The target is a bacterial response regulatory domain-containing protein.

Its sequence: MNMASVLIADDDSGFLVSLSIALRREGYEVWAAENSEEALNLLDAHSFDFMMIDIRLGPLLGVELAEWALLRKPQLPVIFMSAYPYGELEGRMRRVTPLPVLEKPFDVGQVNTVMTNPVESRH

The starting nanobody, numbered sequentially along the chain: QVQLQESGGGLVQAGGSLRLSCAASGTTLRIVLSGWYRQAPGKERELVAGINSDGSTIYADSVKGRFTISRDNAKNTVYLQMNSLKPEDTAVYYCAVVMRSPVNPGRFDRYWGQGTQVTVSS

Predicted structure:
């Protein structure tokens, strides 16, 4: 069984640590970035099965990081995470991923669900 | 299918300027991002600048303040204005677009132009 690898990007260090632990317990190989520059550097150095991005990530917005990640790795699935309303960014986010936004706090089992049925749409 | 035609490369002295163009034709509606990359001899291809459908831009640190990416939606053309050119900017410059895949929902594909040579002499 190959261990699926994930890059998570969030500037909340405490959440990043907690999420990393939870994902590793679920069998994921986890890399973590606290900002967009670290995330892009990791994308250049490693291959990942998917990426999780906090919408409010500095210095770039999470949606901007996702766009530039697609320029580097267009096949990389992106899941957004959010603790805040994101209505004004929804159109831009939908242009880079069809996957649902994981609203904080979320159960790590929701990551498993998204990754086993990534193309399923209720519409 | 999308086709990309680059133009505007050439030989220029250090401190000079060039403007690259990338005209897209074919199935352009699924383009979500456009970018310029460059590859110097013996080096890996690197992202230089990108622009999304909303007009937001990103630049490599090495070109910030000197290069400007822009787009003319009516012509489906992306430009790279290169000012204050340095010998280190010598490379083949490639246009690329990222498109939503019609076959694999939730996936994207990247398409490249043929490249255009930029040579900056000291």
């Amino acid at each position: 069984m190959n261990m699926a690898s994930v890059l998570i990007a969030d500037d909340d260090s405490g959440f990043l640590v907690s999420l990393s632990i939870a994902l590793r317990r679920e069998g994921y190989e986890v890399w973590a970035a606290e900002n967009s520059e670290e995330a892009l550097n990791l994308l250049d150095a490693h291959s990942f099965d998917f990426m999780m991005i906090d919408i409010r990530l500095g210095p770039l917005l999470g949606v901007e990081l996702a766009e530039w990640a697609l320029l580097r790795k267009p096949q990389l699935p992106v899941i957004f995470m959010s603790a805040y309303p994101y209505g004004e960014l929804e159109g831009r986010m939908r242009r880079v991923t069809p996957l649902p936004v994981l609203e904080k706090p979320f159960d790590v089992g929701q990551v498993n669900t998204v990754m086993t049925n990534p193309v399923e749409s209720r519409h | 299918q999308v086709q990309l035609q680059e133009s505007g490369g050439g030989l220029v002295q250090a401190g000079g300027s060039l403007r690259l163009s990338c005209a897209a034709s074919g199935t352009t509606l699924r383009i979500v991002l456009s970018g310029w990359y460059r590859q110097a001899p013996g080096k890996e291809r690197e992202l230089v600048a990108g622009i999304n459908s909303d007009g937001s831009t990103i630049y490599a640190d090495s070109v910030k303040g000197r290069f400007t990416i822009s787009r003319d939606n009516a012509k489906n053309t992306v430009y790279l204005q290169m000012n204050s050119l340095k010998p280190e900017d010598t490379a083949v410059y490639y246009c690329a677009v990222v498109m939503r895949s019609p076959v694999n929902p939730g996936r994207f594909d990247r398409y490249w132009g043929q490249g255009t040579q930029v040579t900056v002499s000291s």

Every structure and binding outcome here comes from computed prediction, not measurement.

## Mutant 1

Should we make p.Gly35Asn, p.Ser56Phe, p.Phe108Tyr and p.Arg110Asn in the nanobody, predicted recognition of the target deteriorates sharply. No reliable binding pose emerges. In the parent sequence, Gly35 in CDR1 and Ser56 in CDR2 only graze the target. In CDR3, Phe108 lies against target Leu70, Pro74 and Val96, while Arg110 hydrogen-bonds to the backbone of target Leu71 and Arg72. A short asparagine may not reach that far, but we cannot single out one mutation. We keep the starting sequence.

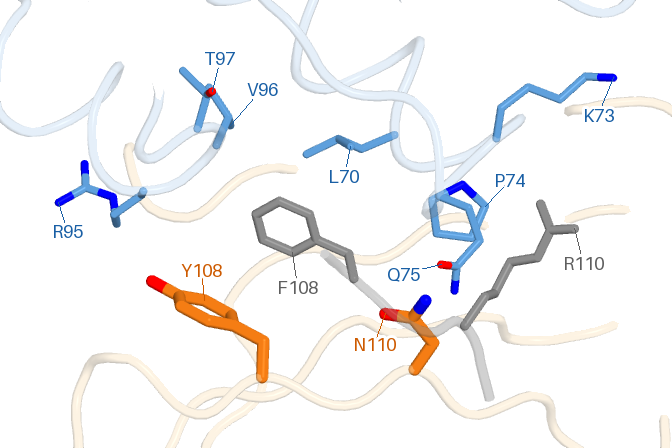
Here are p.Phe108Tyr and p.Arg110Asn near target Leu70, Pro74 and Gln75, with old side chains gray, new ones orange and target residues blue. These views use one predicted model apiece and draw its polar contacts as dashes; the text follows the consensus of the predictions, so the two can differ.

## Mutant 2

As far as predicted binding goes, p.Ile51Tyr is highly detrimental. This CDR2 isoleucine hardly touches target Trp68, so lost contact does little to explain why the complex becomes uncertain. Perhaps it supports the loop's shape in a way tyrosine cannot. Ile51 stays.

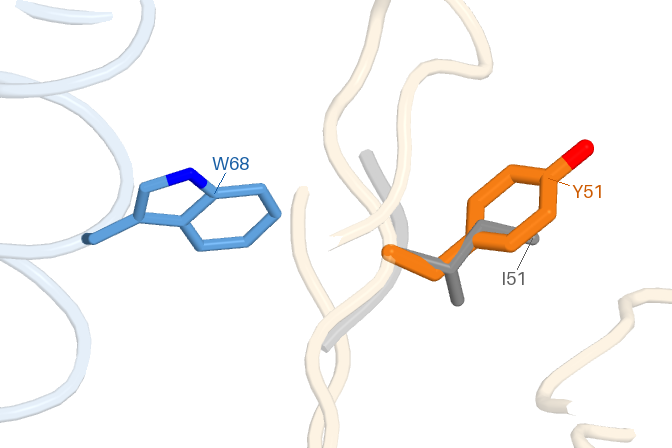
We see p.Ile51Tyr beside target Trp68.

## Mutant 3

With p.Ile58Tyr, p.Gly106Tyr, p.Arg107Tyr and p.Phe108Asn, the modelled interface binds better. In CDR2, Tyr58 keeps the isoleucine's contact with target Trp68, and adds a hydrogen bond to target Arg72.

In CDR3, two marginal positions become engaged. Tyr106 settles against target Pro98, Leu99, Asn117 and Pro118. Tyr107 meets target Gln75, Pro77 and Arg122, hydrogen-bonding to the last and to the Pro118 backbone. Asn108 gives up target Leu70 and Val96, but retains Pro74 and a main-chain hydrogen bond to Gln75. Tyrosine, with its broad ring and polar tip, plausibly suits this mixed surface, though the credit belongs to the set. All four enter the parent sequence.

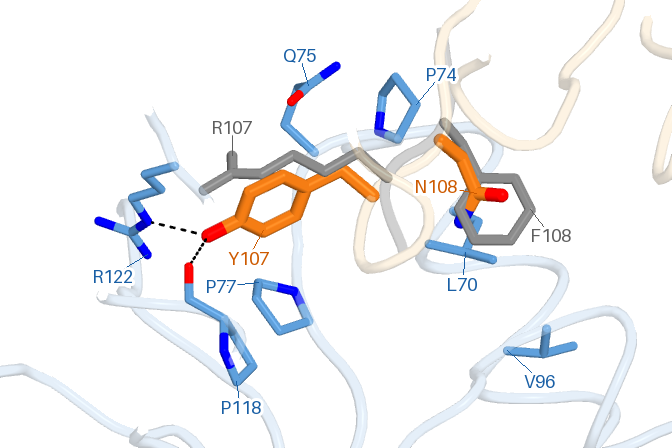
This view shows p.Phe108Asn and p.Arg107Tyr among target Pro74, Gln75, Pro77, Pro118 and Arg122.

## Mutant 4

Next comes p.Ile51Asp, and the predicted verdict is a heavy loss. Again we replace a residue that only brushes target Trp68, and again the model finds no convincing pose. Since a large aromatic and a small acid both fare poorly, I infer that the nanobody's own structure favors a branched hydrophobic residue here. We discard the mutation.

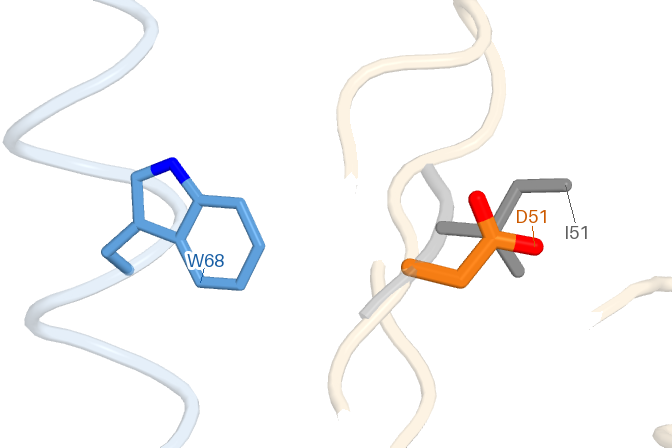
Here p.Ile51Asp appears with target Trp68.

## Mutant 5

The combination of p.Leu33Lys, p.Tyr58Phe, p.Asn104Gln and p.Arg110Ile is computed to be strongly destabilizing for binding. The pose becomes unreliable, leaving only the old contacts to reason from. Lysine puts a charge where CDR1's Leu33 rests on target Glu67 and Leu71. Phenylalanine lacks the hydroxyl that bonds to target Arg72, and isoleucine cannot make Arg110's side-chain hydrogen bonds. Asn104 in CDR3 has little contact to lose. Several causes are possible, and we keep none of these mutations.

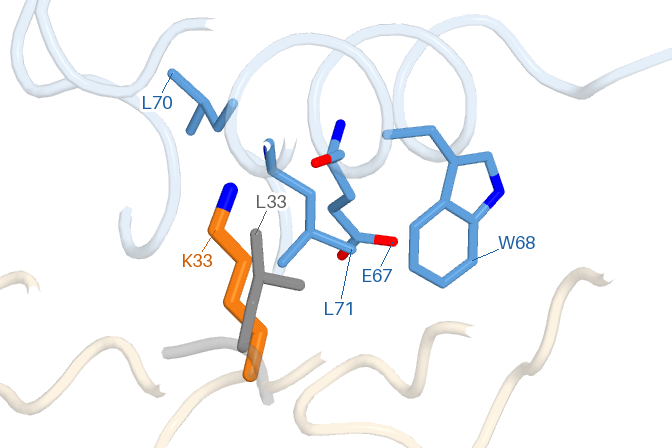
We see p.Leu33Lys near target Glu67, Trp68, Leu70 and Leu71.

## Mutant 6

The p.Tyr107Asp mutant is likely to bind far less avidly than the parent sequence. The tyrosine spans target Gln75, Pro77 and Arg122 and bonds to the Pro118 backbone. You might expect aspartate to pair with that arginine, yet no dependable complex forms. It is probably too short to cover the same surface, so Tyr107 remains.

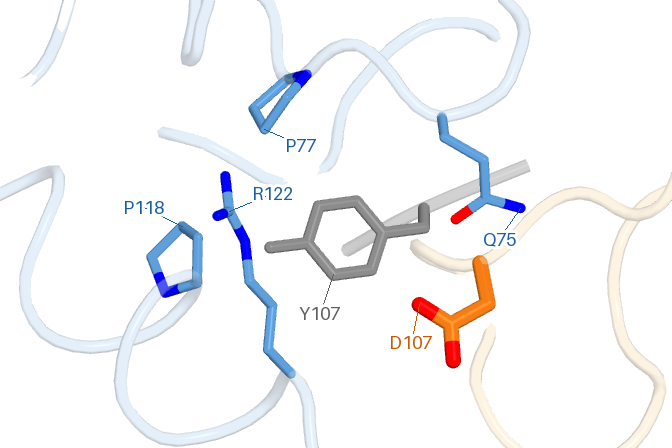
This is p.Tyr107Asp amid target Gln75, Pro77, Pro118 and Arg122.

## Mutant 7

Should we introduce p.Asn108Arg, predicted recognition falls steeply. The asparagine sits against target Pro74, its backbone bonded to target Gln75, and with arginine the model cannot settle on a pose. Phenylalanine occupied this position earlier, so size alone is an unlikely explanation. A long, charged chain may fit poorly beside this target loop. We retain Asn108.

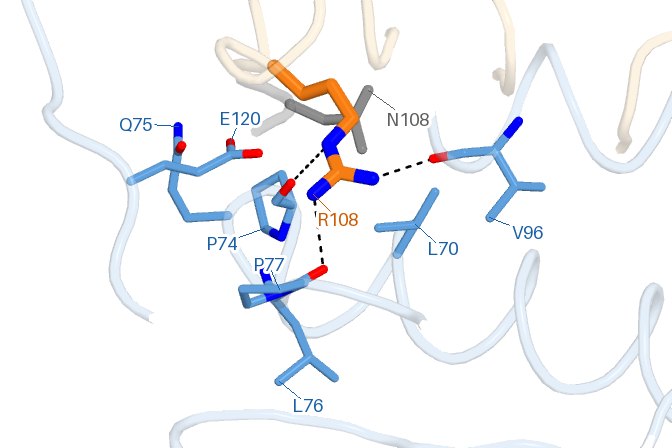
Here p.Asn108Arg is drawn with target Leu70, Pro74, Gln75 and Val96.

## Mutant 8

For modelled binding, p.Pro105Ala is severely detrimental. The proline scarcely reaches target Pro98, so contacts do not explain the loss of a credible pose. Proline restricts the backbone, and may hold CDR3 in a shape that presents its neighbors to the target. We leave it in place.

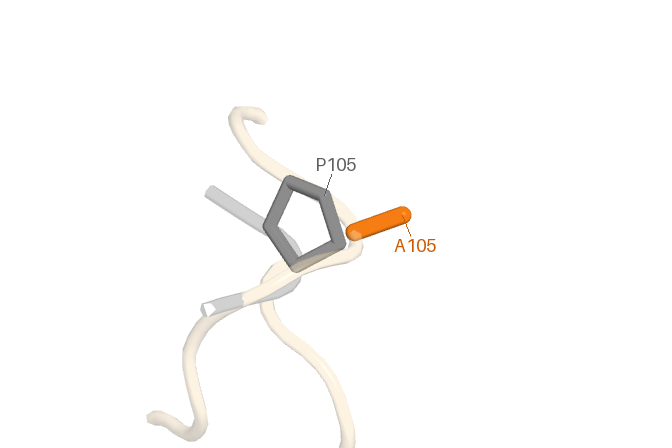
This close-up shows p.Pro105Ala, with no target residue near enough to draw.

## Mutant 9

For the p.Ser53Arg mutant, the interface is predicted to bind better. This CDR2 serine hydrogen-bonds to target Arg95, whereas the new arginine lies against it, bringing two positive charges together. Arginines can stack their flat ends, and the added contact may outweigh the repulsion, although charge alone would suggest the opposite result. Arg53 joins the parent sequence.

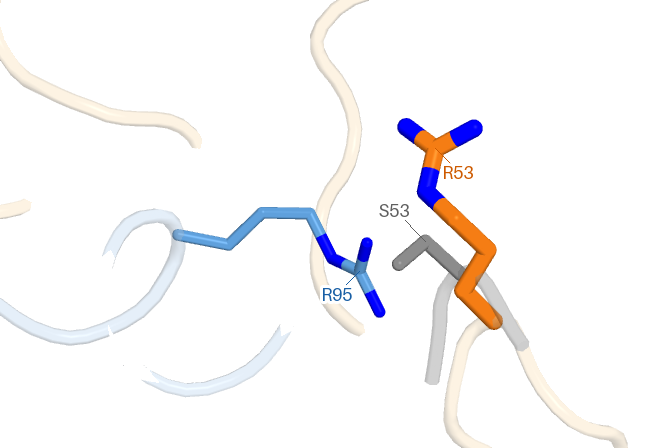
We see p.Ser53Arg next to target Arg95.

## Mutant 10

Now take p.Ser34Glu, p.Gly50Arg, p.Ser56Pro and p.Tyr106Glu: the computed verdict is a large loss. No trustworthy pose remains. Ser34 in CDR1 and Gly50 in CDR2 are small residues just touching target Leu71, where long charged replacements could be awkward. Proline may distort CDR2, and glutamate removes the ring resting on target Pro98 and Leu99. We cannot separate these effects, and the parent sequence stands.

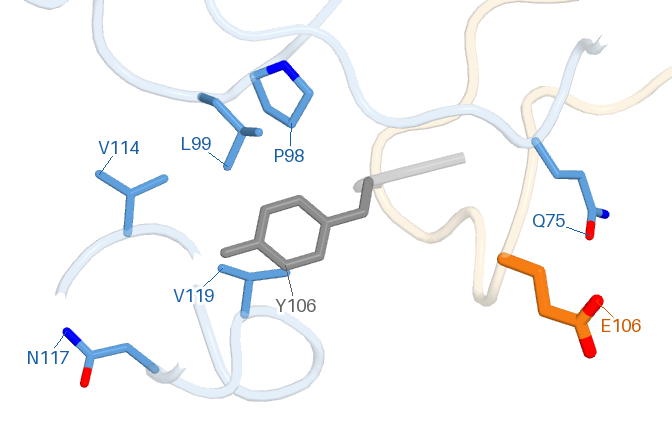
Here is p.Tyr106Glu near target Gln75, Pro98 and Leu99.

## Mutant 11

The mutation p.Val32Leu is predicted to stabilize binding. Both side chains at this CDR1 position lean on target Arg95, and the longer leucine may fit its hydrocarbon stem more snugly. Elsewhere, the nanobody's Tyr58 gains contact with target Leu40, so a small overall adjustment may contribute. We carry Leu32 forward.

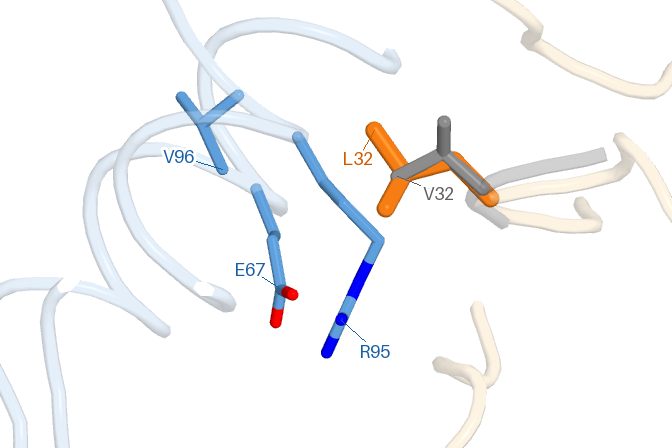
This view places p.Val32Leu by target Glu67, Arg95 and Val96.

## Mutant 12

The p.Gly50Arg mutant is expected to bind much less avidly than the parent sequence. Even alone, this mutation leaves no well-defined complex. Glycine lies just off target Trp68 and Leu71, and I suspect there is little room for a side chain against that hydrophobic stretch of helix. Gly50 stays.

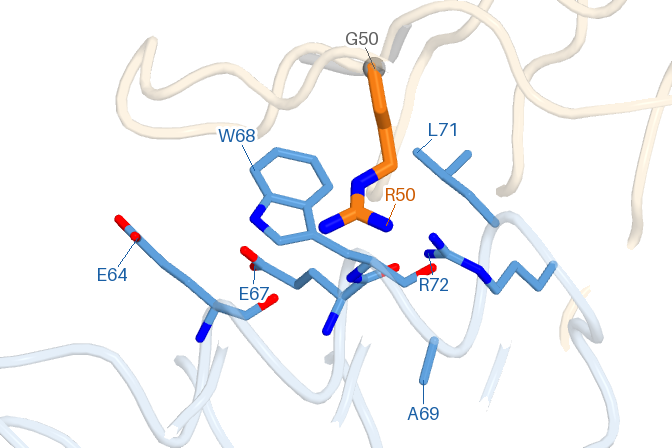
We see p.Gly50Arg facing target Trp68, Leu71 and Arg72.

## Mutant 13

Should we make p.Tyr58Asn, predicted recognition continues about unaltered. Asparagine still touches target Trp68, but loses the contact with target Leu40 and the hydrogen bond to target Arg72. Those extras therefore seem dispensable, a reminder that a visible bond need not contribute much. With no clear gain, we keep Tyr58.

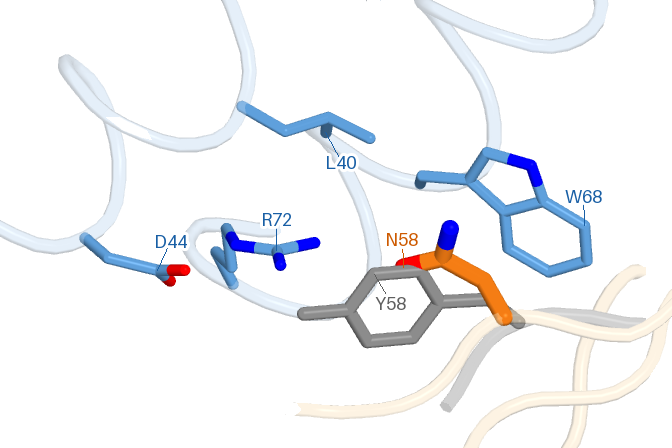
Here p.Tyr58Asn appears among target Leu40, Asp44, Trp68 and Arg72.

## Mutant 14

As far as computed binding goes, pairing p.Gly50Leu with p.Asp54Gly is very damaging. The model offers no firm pose. Leucine would suit target Trp68 and Leu71 chemically, so crowding may be the trouble, as with arginine. But the second mutation also removes CDR2's salt bridge to target Arg92, and either could be responsible. We adopt neither.

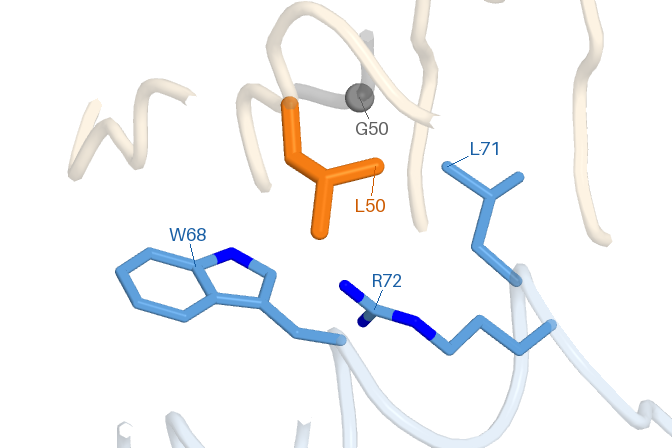
This is p.Gly50Leu beside target Trp68, Leu71 and Arg72.

## Mutant 15

With p.Asn52Tyr and p.Tyr107Leu, the predicted interface binds far worse. Its geometry is no longer dependable. Asn52 in CDR2 hydrogen-bonds to target Glu67 and nestles against Trp68, where a ring might be too bulky. Tyr107, by now resting only on target Gln75, loses its ring and hydroxyl. The blame cannot be divided, and both residues stay as they were.

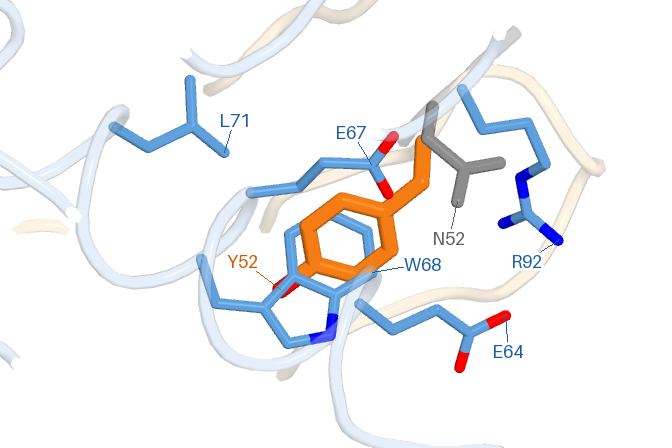
We see p.Asn52Tyr near target Glu64, Glu67 and Trp68.

## Mutant 16

For p.Ser56Arg with p.Tyr106Gly, the predicted verdict is a gain. Serine's hydrogen bond to target Glu64 becomes a salt bridge, with the arginine also lying along that acidic residue. Returning position 106 to glycine gives up the ring's contact with target Pro98 and Pro118.

CDR3 rearranges its contacts too. Asn104 now bonds to target Gln75, Tyr107 reaches target Pro98, and Asn108 bonds to the target's Arg95 backbone. Meanwhile, Arg100 loses its bond to that backbone, and Val98 and Asn108 leave target Pro74. Charge pairing and a more flexible loop may both help, but neither is isolated. Both enter the parent sequence.

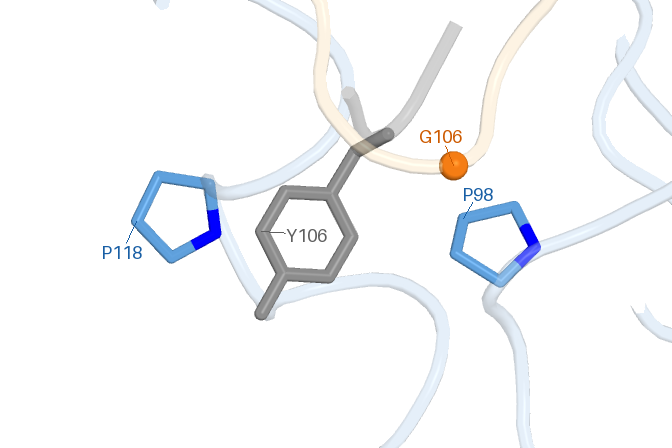
Here p.Tyr106Gly is shown with target Pro98 and Pro118.

## Mutant 17

The mutation p.Thr57Met is computed to be roughly neutral for binding. Threonine and methionine alike only skim target Trp68, so this CDR2 side chain probably points away from the interface. We keep Thr57.

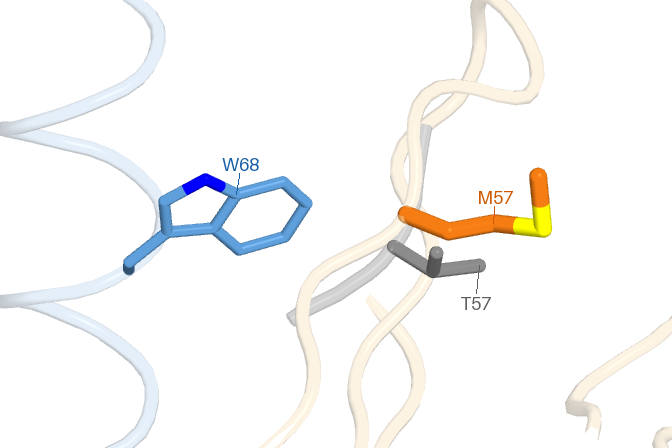
This view shows p.Thr57Met near target Trp68.

## Mutant 18

The mutant with p.Leu33Tyr, p.Gly106Trp, p.Asn108His and p.Arg110Asn is likely to bind far more weakly than the parent sequence. No convincing pose is found. Tyrosine may crowd target Glu67 and Leu71, while tryptophan and histidine could disturb CDR3's fit near target Arg95 and Pro98. Shortening Arg110 again threatens its bonds to the target backbone. No single cause is established, and we keep none of the four.

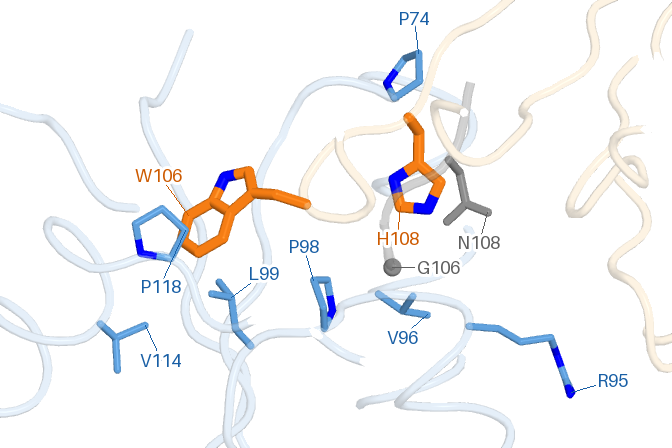
We see p.Asn108His and p.Gly106Trp among target Pro74, Arg95, Val96 and Pro98.

## What this target wants

The best design is mutant 16, predicted to bind far better than the start, with a confidently modelled interface. It carries p.Val32Leu, p.Ser53Arg, p.Ser56Arg, p.Ile58Tyr, p.Arg107Tyr and p.Phe108Asn.

Its sequence: QVQLQESGGGLVQAGGSLRLSCAASGTTLRILLSGWYRQAPGKERELVAGINRDGRTYYADSVKGRFTISRDNAKNTVYLQMNSLKPEDTAVYYCAVVMRSPVNPGYNDRYWGQGTQVTVSS

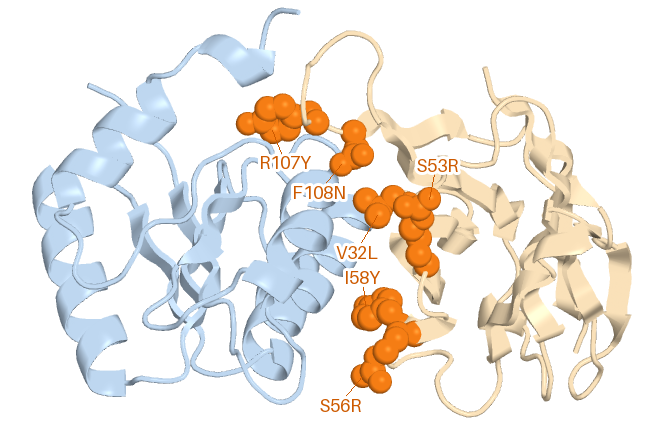
The whole final complex shows the target in pale blue and the nanobody in pale orange, with side chains that differ from the start as orange spheres.

The predictions favor a binder that covers the target's helical Trp68 and Leu71, here using Leu33, framework Tyr37 and Leu47, and position 58, where tyrosine and asparagine serve about equally. Around that patch, they favor matched polar partners: Arg56 for target Glu64, Asn52 for Glu67, Asp54 for Arg92, and Arg110 for the backbone of Leu71 and Arg72, though these are never tested singly. Against target Arg95, they prefer the longer side chains of Leu32 and Arg53. At the target loop around Gln75, they favor aromatic Tyr107 and compact, neutral Asn108, with Asn104 and Asp109 adding hydrogen bonds.

They argue against an acid at binder position 107, arginine at 108, bulk at Gly50, and replacing Ile51 or Pro105. Those last three residues hardly touch the target, yet appear to provide the room and loop shape on which the other contacts depend.